Client: What surface of the target, a DUF4926 domain-containing protein from Bacillaceae, does my nanobody cover?

Target: MNNPLCKLLEQVPEGTRVKELMMNGEDVSGVETFVEYDSVTGLAIFKNDSNSTFVAVAERIDMIEFITE

Starting nanobody: QVKLEESGGGSVQTGGSLRLTCAASGRTSDILAMGWFRQAPGKEREFVSGIVWKIGHPGYADSVKGRFTISRDNAKNTVDLQMNSLKPEDTAIYYCAAATGGVSFDDEDDYDYWGQGTQVTVSS

Backbone model:
């Protein structure tokens, strides 16, 4: 609950474009858009470039950058 | 450890329906996502459908969208794949898989545990 990145994800609209997502010190390739963050489960859901789903524990995200135009 | 067991496979005519069930046991609280993959003879295994275990967010391969529906029952530790409007092209061994870490639904290398598979045969 005190993780600043998780609090930020609560405010990000569905469909926001992802420029870069870093986990375990590496770029997670292919992630295109943000779908949702569920604060109860701590899971973040994204759509990837194959039009499929990427899901991860949000607290394990090192850095995320959005495209906000 | 997570153990997965598929059931519900069989033979049907074109246009028919089948419901597959994957039962998970063991350390099921570690599961982030469950998926279904299939492999036809002489082909590579391909993604069919996936679901975020605790949230219920589903995903589908384009070839099955509108015909297949994935659902889960966390109380029973099961995932179902309802397959409608079946075609001969759907004939394959269907595998259930579970991921305990970050996962792209369509990347089989992201799944840590696999069932033994169940045969689905769709006749003309």
């Amino acid at each position: 609950m005190n993780n600043p990145l998780c609090k930020l994800l609560e405010q990000v609209p569905e469909g926001t474009r992802v420029k870069e997502l870093m986990m375990n010190g590496e770029d997670v390739s292919g992630v295109e858009t943000f779908v949702e963050y569920d604060s109860v489960t701590g899971l973040a859901i994204f759509k990837n470039d194959s039009n499929s789903t990427f899901v991860a524990v949000a607290e394990r995200i090192d850095m995320i950058e959005f495209i906000t135009e | 450890q997570v153990k997965l067991e598929e059931s519900g496979g069989g033979s049907v005519q074109t246009g028919g329906s089948l419901r597959l069930t994957c039962a998970a046991s063991g350390r099921t609280s570690d599961i982030l996502a469950m998926g279904w993959f299939r492999q036809a003879p002489g082909k590579e295994r391909e993604f069919v459908s996936g679901i975020v275990w605790k949230i219920g967010h589903p995903g589908y391969a384009d070839s099955v969208k509108g015909r297949f529906t994935i659902s889960r029952d966390n109380a029973k530790n099961t995932v179902d794949l309802q397959m409608n409007s079946l075609k001969p092209e759907d004939t394959a061994i269907y595998y259930c898989a579970a991921a305990t870490g970050g996962v792209s639904f369509d990347d089989e290398d992201d799944y840590d545990y696999w069932g033994q598979g169940t045969q689905v045969t769709v006749s003309s």

Consultant: Mostly a face of beta strands, with the target's hydrophobic Leu43, Ile45 and Val55, an accessible stretch of backbone from Thr53 to Val55, and a polar turn around Ser50. Numbering is sequential along each chain, with no antibody scheme. The structures are models, and all effects on binding are computed estimates that no experiment has tested.

Client: The first step changes the binder's Val103 to Leu and Phe105 to Asp, in CDR3. What happens?

Consultant: Their backbones hydrogen-bond to the backbones of target Val55 and Thr53, respectively, and Phe105 also rests against Thr53. Predicted binding is much weaker, and no reliable complex emerges. Replacing a ring with a charge may disturb the strand pairing, but the mutations cannot be judged separately.

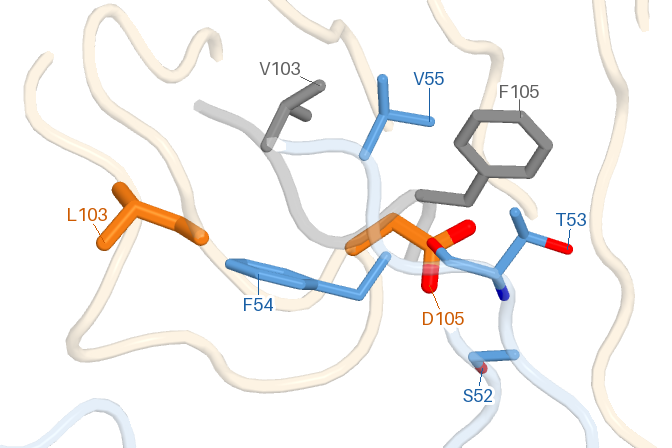
Binder Val103 to Leu and Phe105 to Asp near target Thr53 and Val55, with old side chains gray, new ones orange and target residues blue. Dashes in these pictures mark polar contacts in a single prediction; the description keeps to bonds found in a majority of the models.

Client: What about Leu32 to Tyr, in CDR1?

Consultant: Leu32 lies against target Leu43. Predicted affinity is far lower, and the binder's placement becomes uncertain. The larger, rigid ring may not fit there.

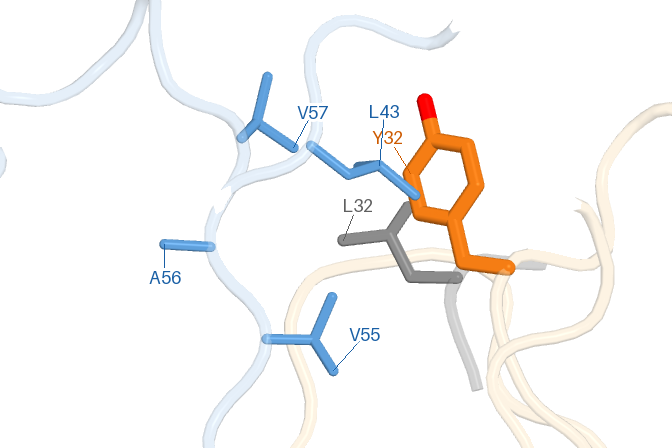
Leu32 to Tyr beside target Leu43, Val55 and Val57.

Client: And Asp106 to Leu, in CDR3?

Consultant: Asp106 hydrogen-bonds to target Ser50 and touches Ser52. The mutation gives much weaker predicted binding, with no trustworthy arrangement. Leucine's side chain cannot hydrogen-bond, which probably suits this polar turn poorly.

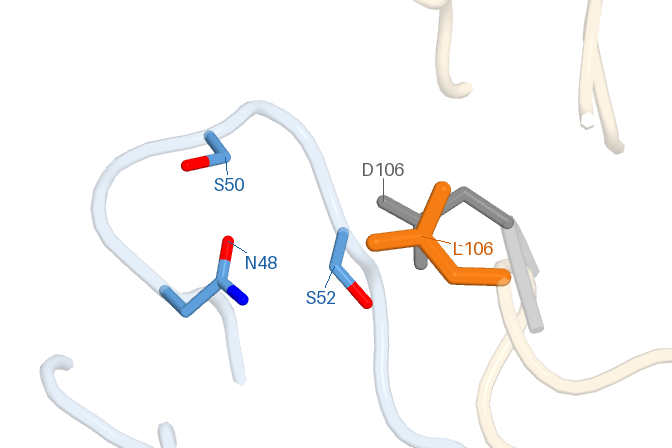
Asp106 to Leu beside target Asn48, Ser50 and Ser52.

Client: How does Lys54 to Val fare, in CDR2?

Consultant: Lys54 leans on target Thr41. Predicted affinity falls steeply, leaving no dependable model of the contacts. Valine may be too short to reach, or the lost charge may matter.

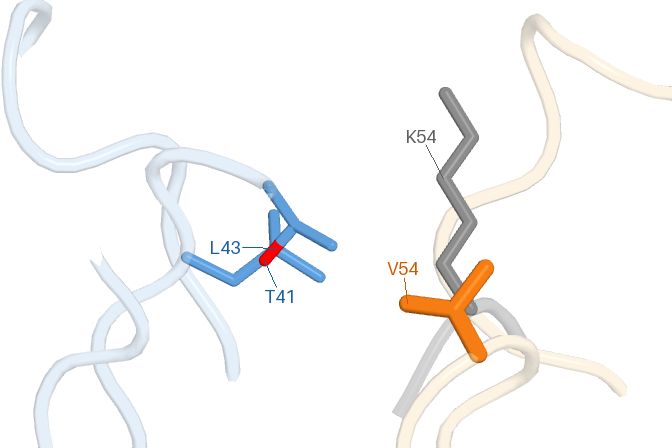
Lys54 to Val beside target Thr41 and Leu43.

Client: Suppose Gly102 goes to Leu and Ser104 to Met, both in CDR3.

Consultant: Gly102 only grazes target Phe54, Val55 and Ala56, while Ser104 brushes Asn48, Thr53 and Phe54. Predicted binding is far weaker, without a convincing complex. Either larger side chain could crowd the paired strands.

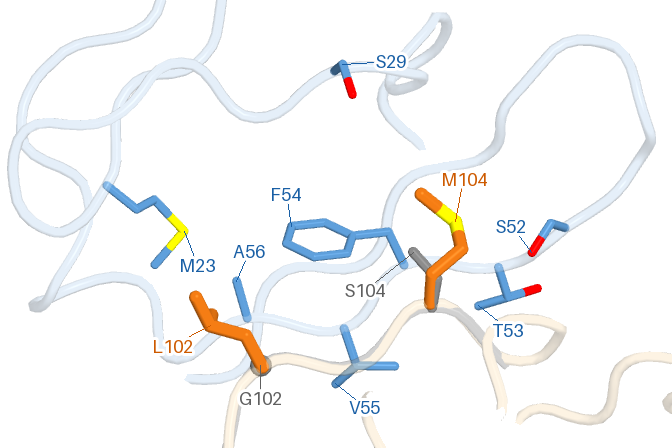
Gly102 to Leu and Ser104 to Met near target Met23, Thr53, Phe54 and Ala56.

Client: What does Val52 to Tyr do, in CDR2?

Consultant: The binder's Val52 sits on target Ile45 and Val55. With tyrosine, predicted affinity is much lower and the docking is unresolved. Valine already meets this hydrophobic patch, so there is probably little room for a ring.

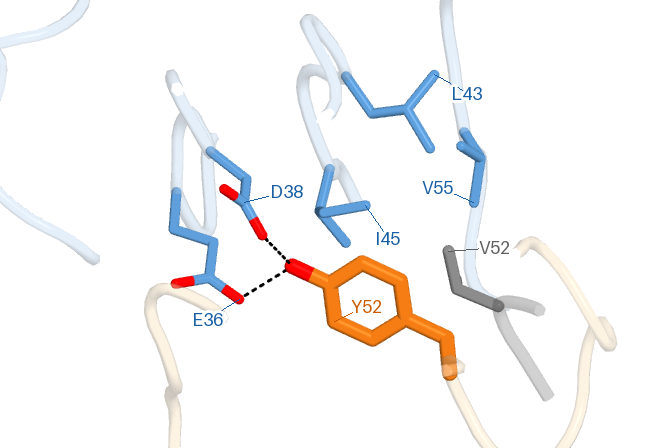
Val52 to Tyr beside target Leu43, Ile45 and Val55.

Client: And Val103 to Thr?

Consultant: Val103 pairs through its backbone with target Val55. Predicted binding is stronger, making this the best design so far. The backbone bond persists, and binder Leu32 gains contact with target Ala56. Threonine keeps the branched shape that favors strands and adds a hydroxyl that may suit solvent exposure, though the contacts do not clearly explain the gain.

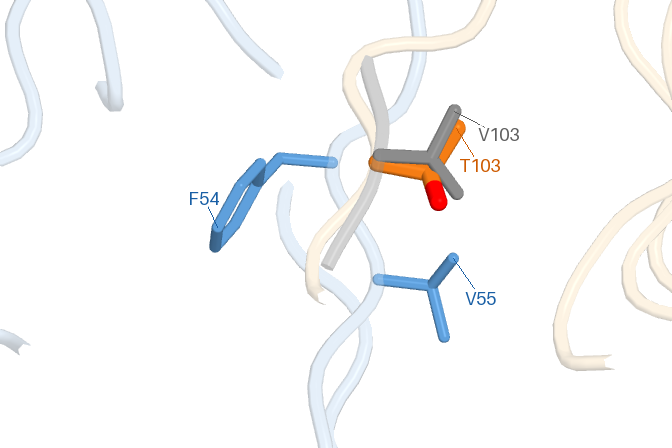
Val103 to Thr beside target Phe54 and Val55.

Client: With Thr103 carried forward, what about Phe105 to Leu?

Consultant: Phe105 meets target Thr53 through both packing and a backbone hydrogen bond. Predicted affinity drops sharply, and no reliable placement remains. Hydrophobicity alone seems insufficient, so the ring's size or flatness may matter.

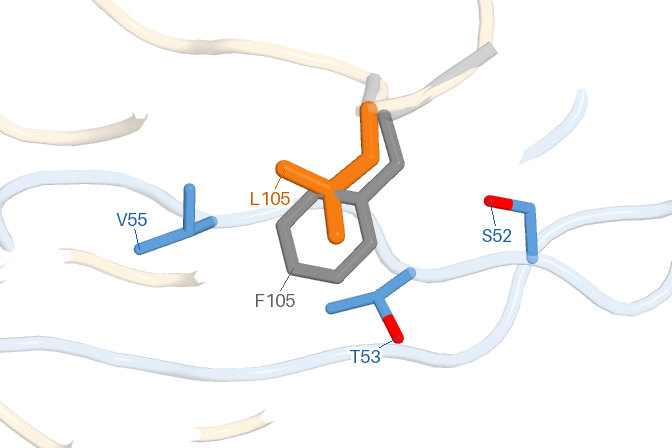
Phe105 to Leu beside target Ser52, Thr53 and Val55.

Client: How about Asp106 to Asn?

Consultant: The aspartate bonds to target Ser50 and lies against Ser52. Here predicted binding is weaker. Asparagine keeps the Ser52 contact but bonds to target Asn48 instead of Ser50. The shapes are similar, which suggests that the charged carboxylate is the better partner for this turn.

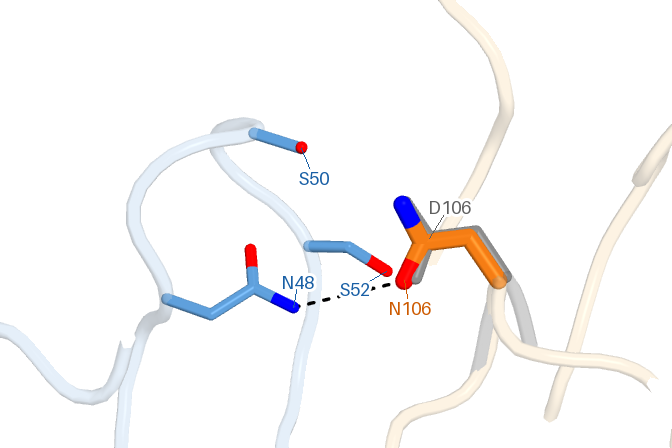
Asp106 to Asn beside target Asn48, Ser50 and Ser52.

Client: What comes of Ile55 to Met with His57 to Tyr, in CDR2?

Consultant: At this point the binder's Ile55 touches target Asp38 and Leu43, and His57 touches Ile45. The pair has higher predicted affinity and joins Thr103 in the best design so far. Met55 spans target Asp38, Thr41, Leu43 and Ile45, while Tyr57 covers Val35, Ile45 and Thr53. Binder Leu32 shifts from target Val57 to Val55, and Asp106 adds a hydrogen bond to target Asn48. A flexible chain and a broader ring plausibly cover the sheet better, although neither can take the credit alone.

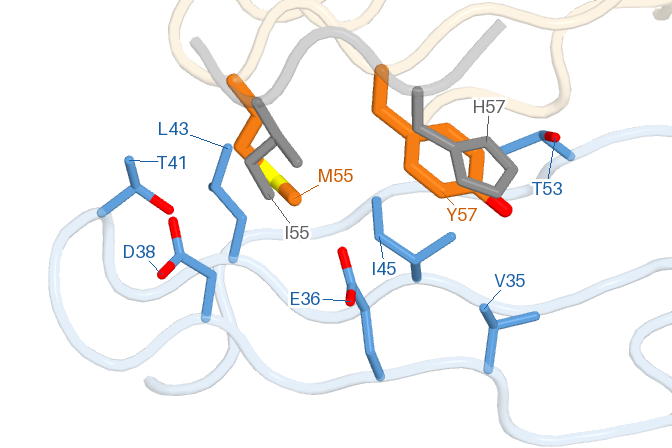
Ile55 to Met and His57 to Tyr over target Val35, Asp38, Thr41, Leu43, Ile45 and Thr53.

Client: From there, what if Tyr57 goes to Phe and Phe105 to Leu?

Consultant: Tyr57 rests on target Val35, Ile45 and Thr53, and Phe105 packs and pairs with Thr53. Predicted binding is much weaker. Phe57 loses Val35, while Leu105 keeps the Thr53 contacts. Binder Leu32 trades target Leu43 and Val55 for Val57, and binder Val52 picks up Ile45. Leu105 is also costly alone in the earlier design, so the missing tyrosine hydroxyl need not be the cause.

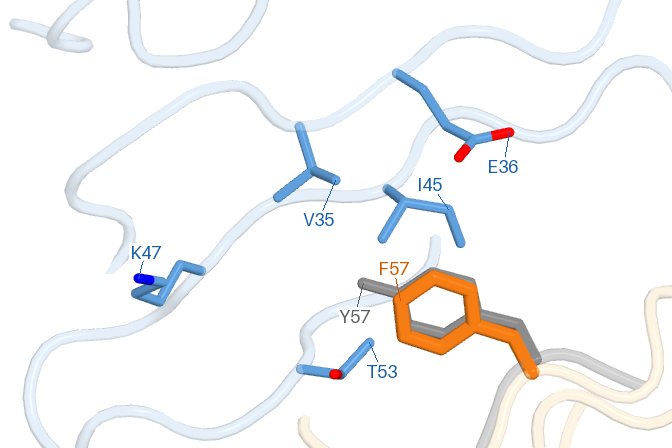
Tyr57 to Phe beside target Val35, Ile45 and Thr53.

Client: And Asp106 to Phe?

Consultant: Asp106 now hydrogen-bonds to target Asn48 and Ser50 and touches Ser52. Far lower predicted affinity follows, with no credible complex. The bulky ring cannot replace those bonds and may crowd the turn.

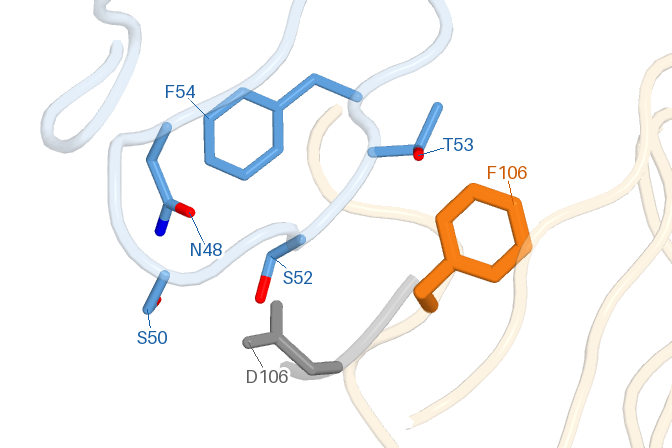
Asp106 to Phe beside target Asn48, Ser50 and Ser52.

Client: What about Asp106 to Glu?

Consultant: It replaces the same partner of target Asn48, Ser50 and Ser52. Predicted binding is far weaker. Glutamate still touches Ser52, and binder Met55 gains target Glu36, but the bonds to Asn48 and Ser50 disappear. The charge is unchanged, so the extra methylene probably misplaces the carboxylate.

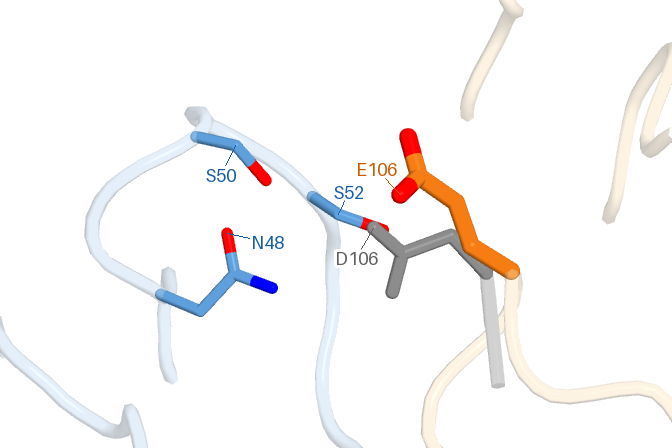
Asp106 to Glu beside target Asn48, Ser50 and Ser52.

Client: How do Leu32 to Val and Tyr57 to Pro fare together?

Consultant: Leu32 contacts target Leu43 and Val55, and Tyr57 covers Val35, Ile45 and Thr53. Predicted affinity is much lower, and the binder has no settled position. Valine has less reach, while proline removes the aromatic surface and constrains the backbone. Either could be responsible.

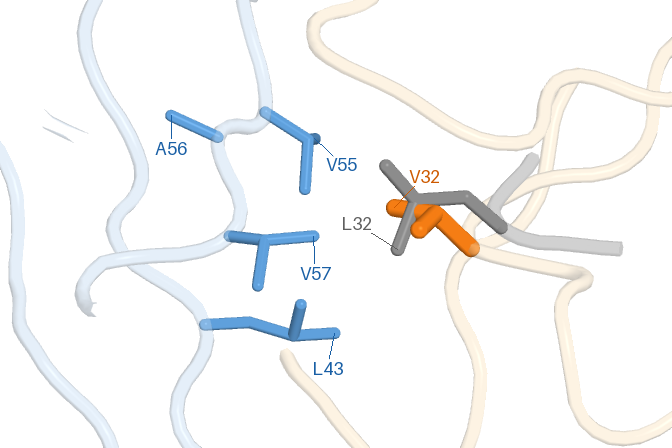
Leu32 to Val beside target Leu43, Val55 and Val57.

Client: And Leu32 to Ile?

Consultant: Leucine again starts against target Leu43 and Val55. Predicted binding is essentially unchanged, so the best design so far keeps Leu32. Isoleucine holds Val55 and swaps Leu43 for target Val57, while binder Met55 gains target Glu36. This patch seems to accept either aliphatic shape at this size.

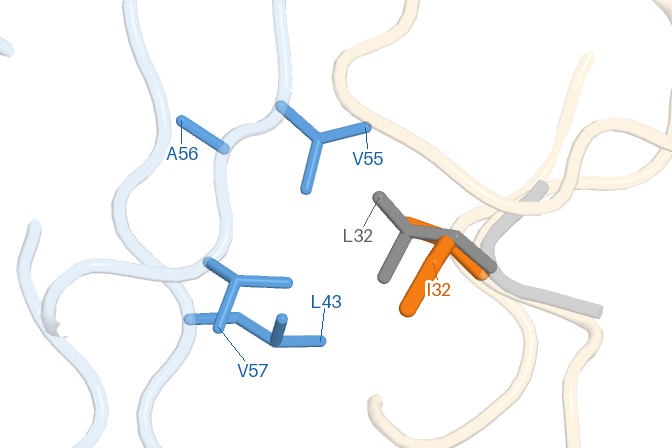
Leu32 to Ile beside target Leu43, Val55 and Val57.

Client: What happens with Gly101 to Ser and Ser104 to Asp, in CDR3?

Consultant: Gly101 just skims target Val55, and Ser104 lightly meets Asn48, Thr53 and Phe54. The result is lower predicted affinity. Asp104 gains a hydrogen bond to target Asn48, while Ser101 makes no lasting contact. The contacts do not explain the loss, though giving up glycine's flexibility or adding a charge near binder Asp106 might outweigh the new bond.

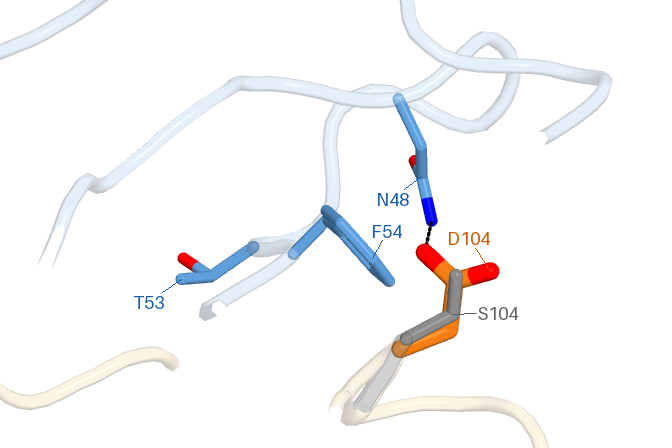
Ser104 to Asp beside target Asn48, Thr53 and Phe54.

Client: And Gly102 to Ala?

Consultant: Gly102 has only glancing contact with target Phe54, Val55 and Ala56. Predicted binding is stronger, and the mutation is kept. Ala102 nestles against target Met23, Phe54 and Ala56, so its methyl probably fills a small hydrophobic hollow. Leucine, in the earlier pair with Met104, may be too large for that space.

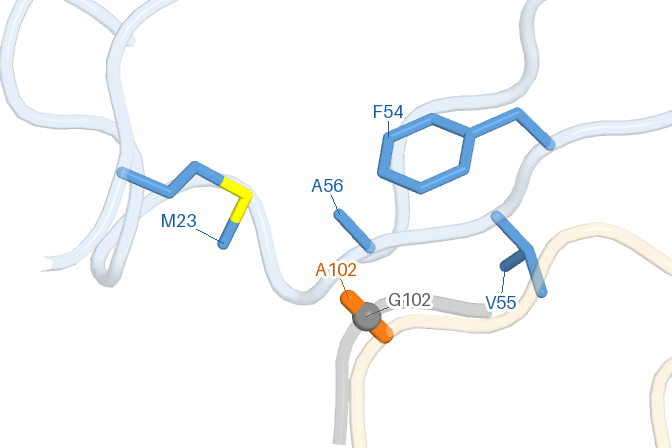
Gly102 to Ala beside target Met23, Phe54, Val55 and Ala56.

Client: Which design is best overall?

Consultant: The one combining Ile55 to Met, His57 to Tyr, Gly102 to Ala and Val103 to Thr. Its predicted binding is much stronger than the starting design's, and its interface is modeled with confidence.

Final nanobody: QVKLEESGGGSVQTGGSLRLTCAASGRTSDILAMGWFRQAPGKEREFVSGIVWKMGYPGYADSVKGRFTISRDNAKNTVDLQMNSLKPEDTAIYYCAAATGATSFDDEDDYDYWGQGTQVTVSS

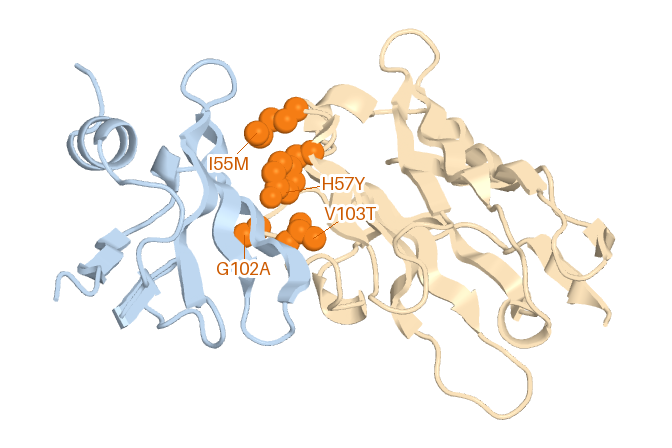
The whole final complex, with the target pale blue, the binder pale orange and side chains that differ from the start as orange spheres.

Client: So what does this target want from a binder?

Consultant: The predictions favor a CDR3 that pairs with the target's backbone at Thr53 and Val55, with threonine at binder position 103 and phenylalanine at 105. Beside these, they favor a small alanine at 102 against target Met23, Phe54 and Ala56, and aspartate at 106, whose length and charge both appear to suit target Asn48 and Ser50.

Across the sheet, they favor leucine or isoleucine at binder position 32, compact valine at 52, and Met55 together with Tyr57 covering the area around target Leu43 and Ile45. Binder Lys54 is best retained over valine.

They argue against tyrosine at binder positions 32 or 52, leucine at 105, and hydrophobic, neutral or longer replacements for Asp106. The pairs Leu103 with Asp105, Leu102 with Met104, Val32 with Pro57, and Ser101 with Asp104 are also disfavored, without showing which member is responsible.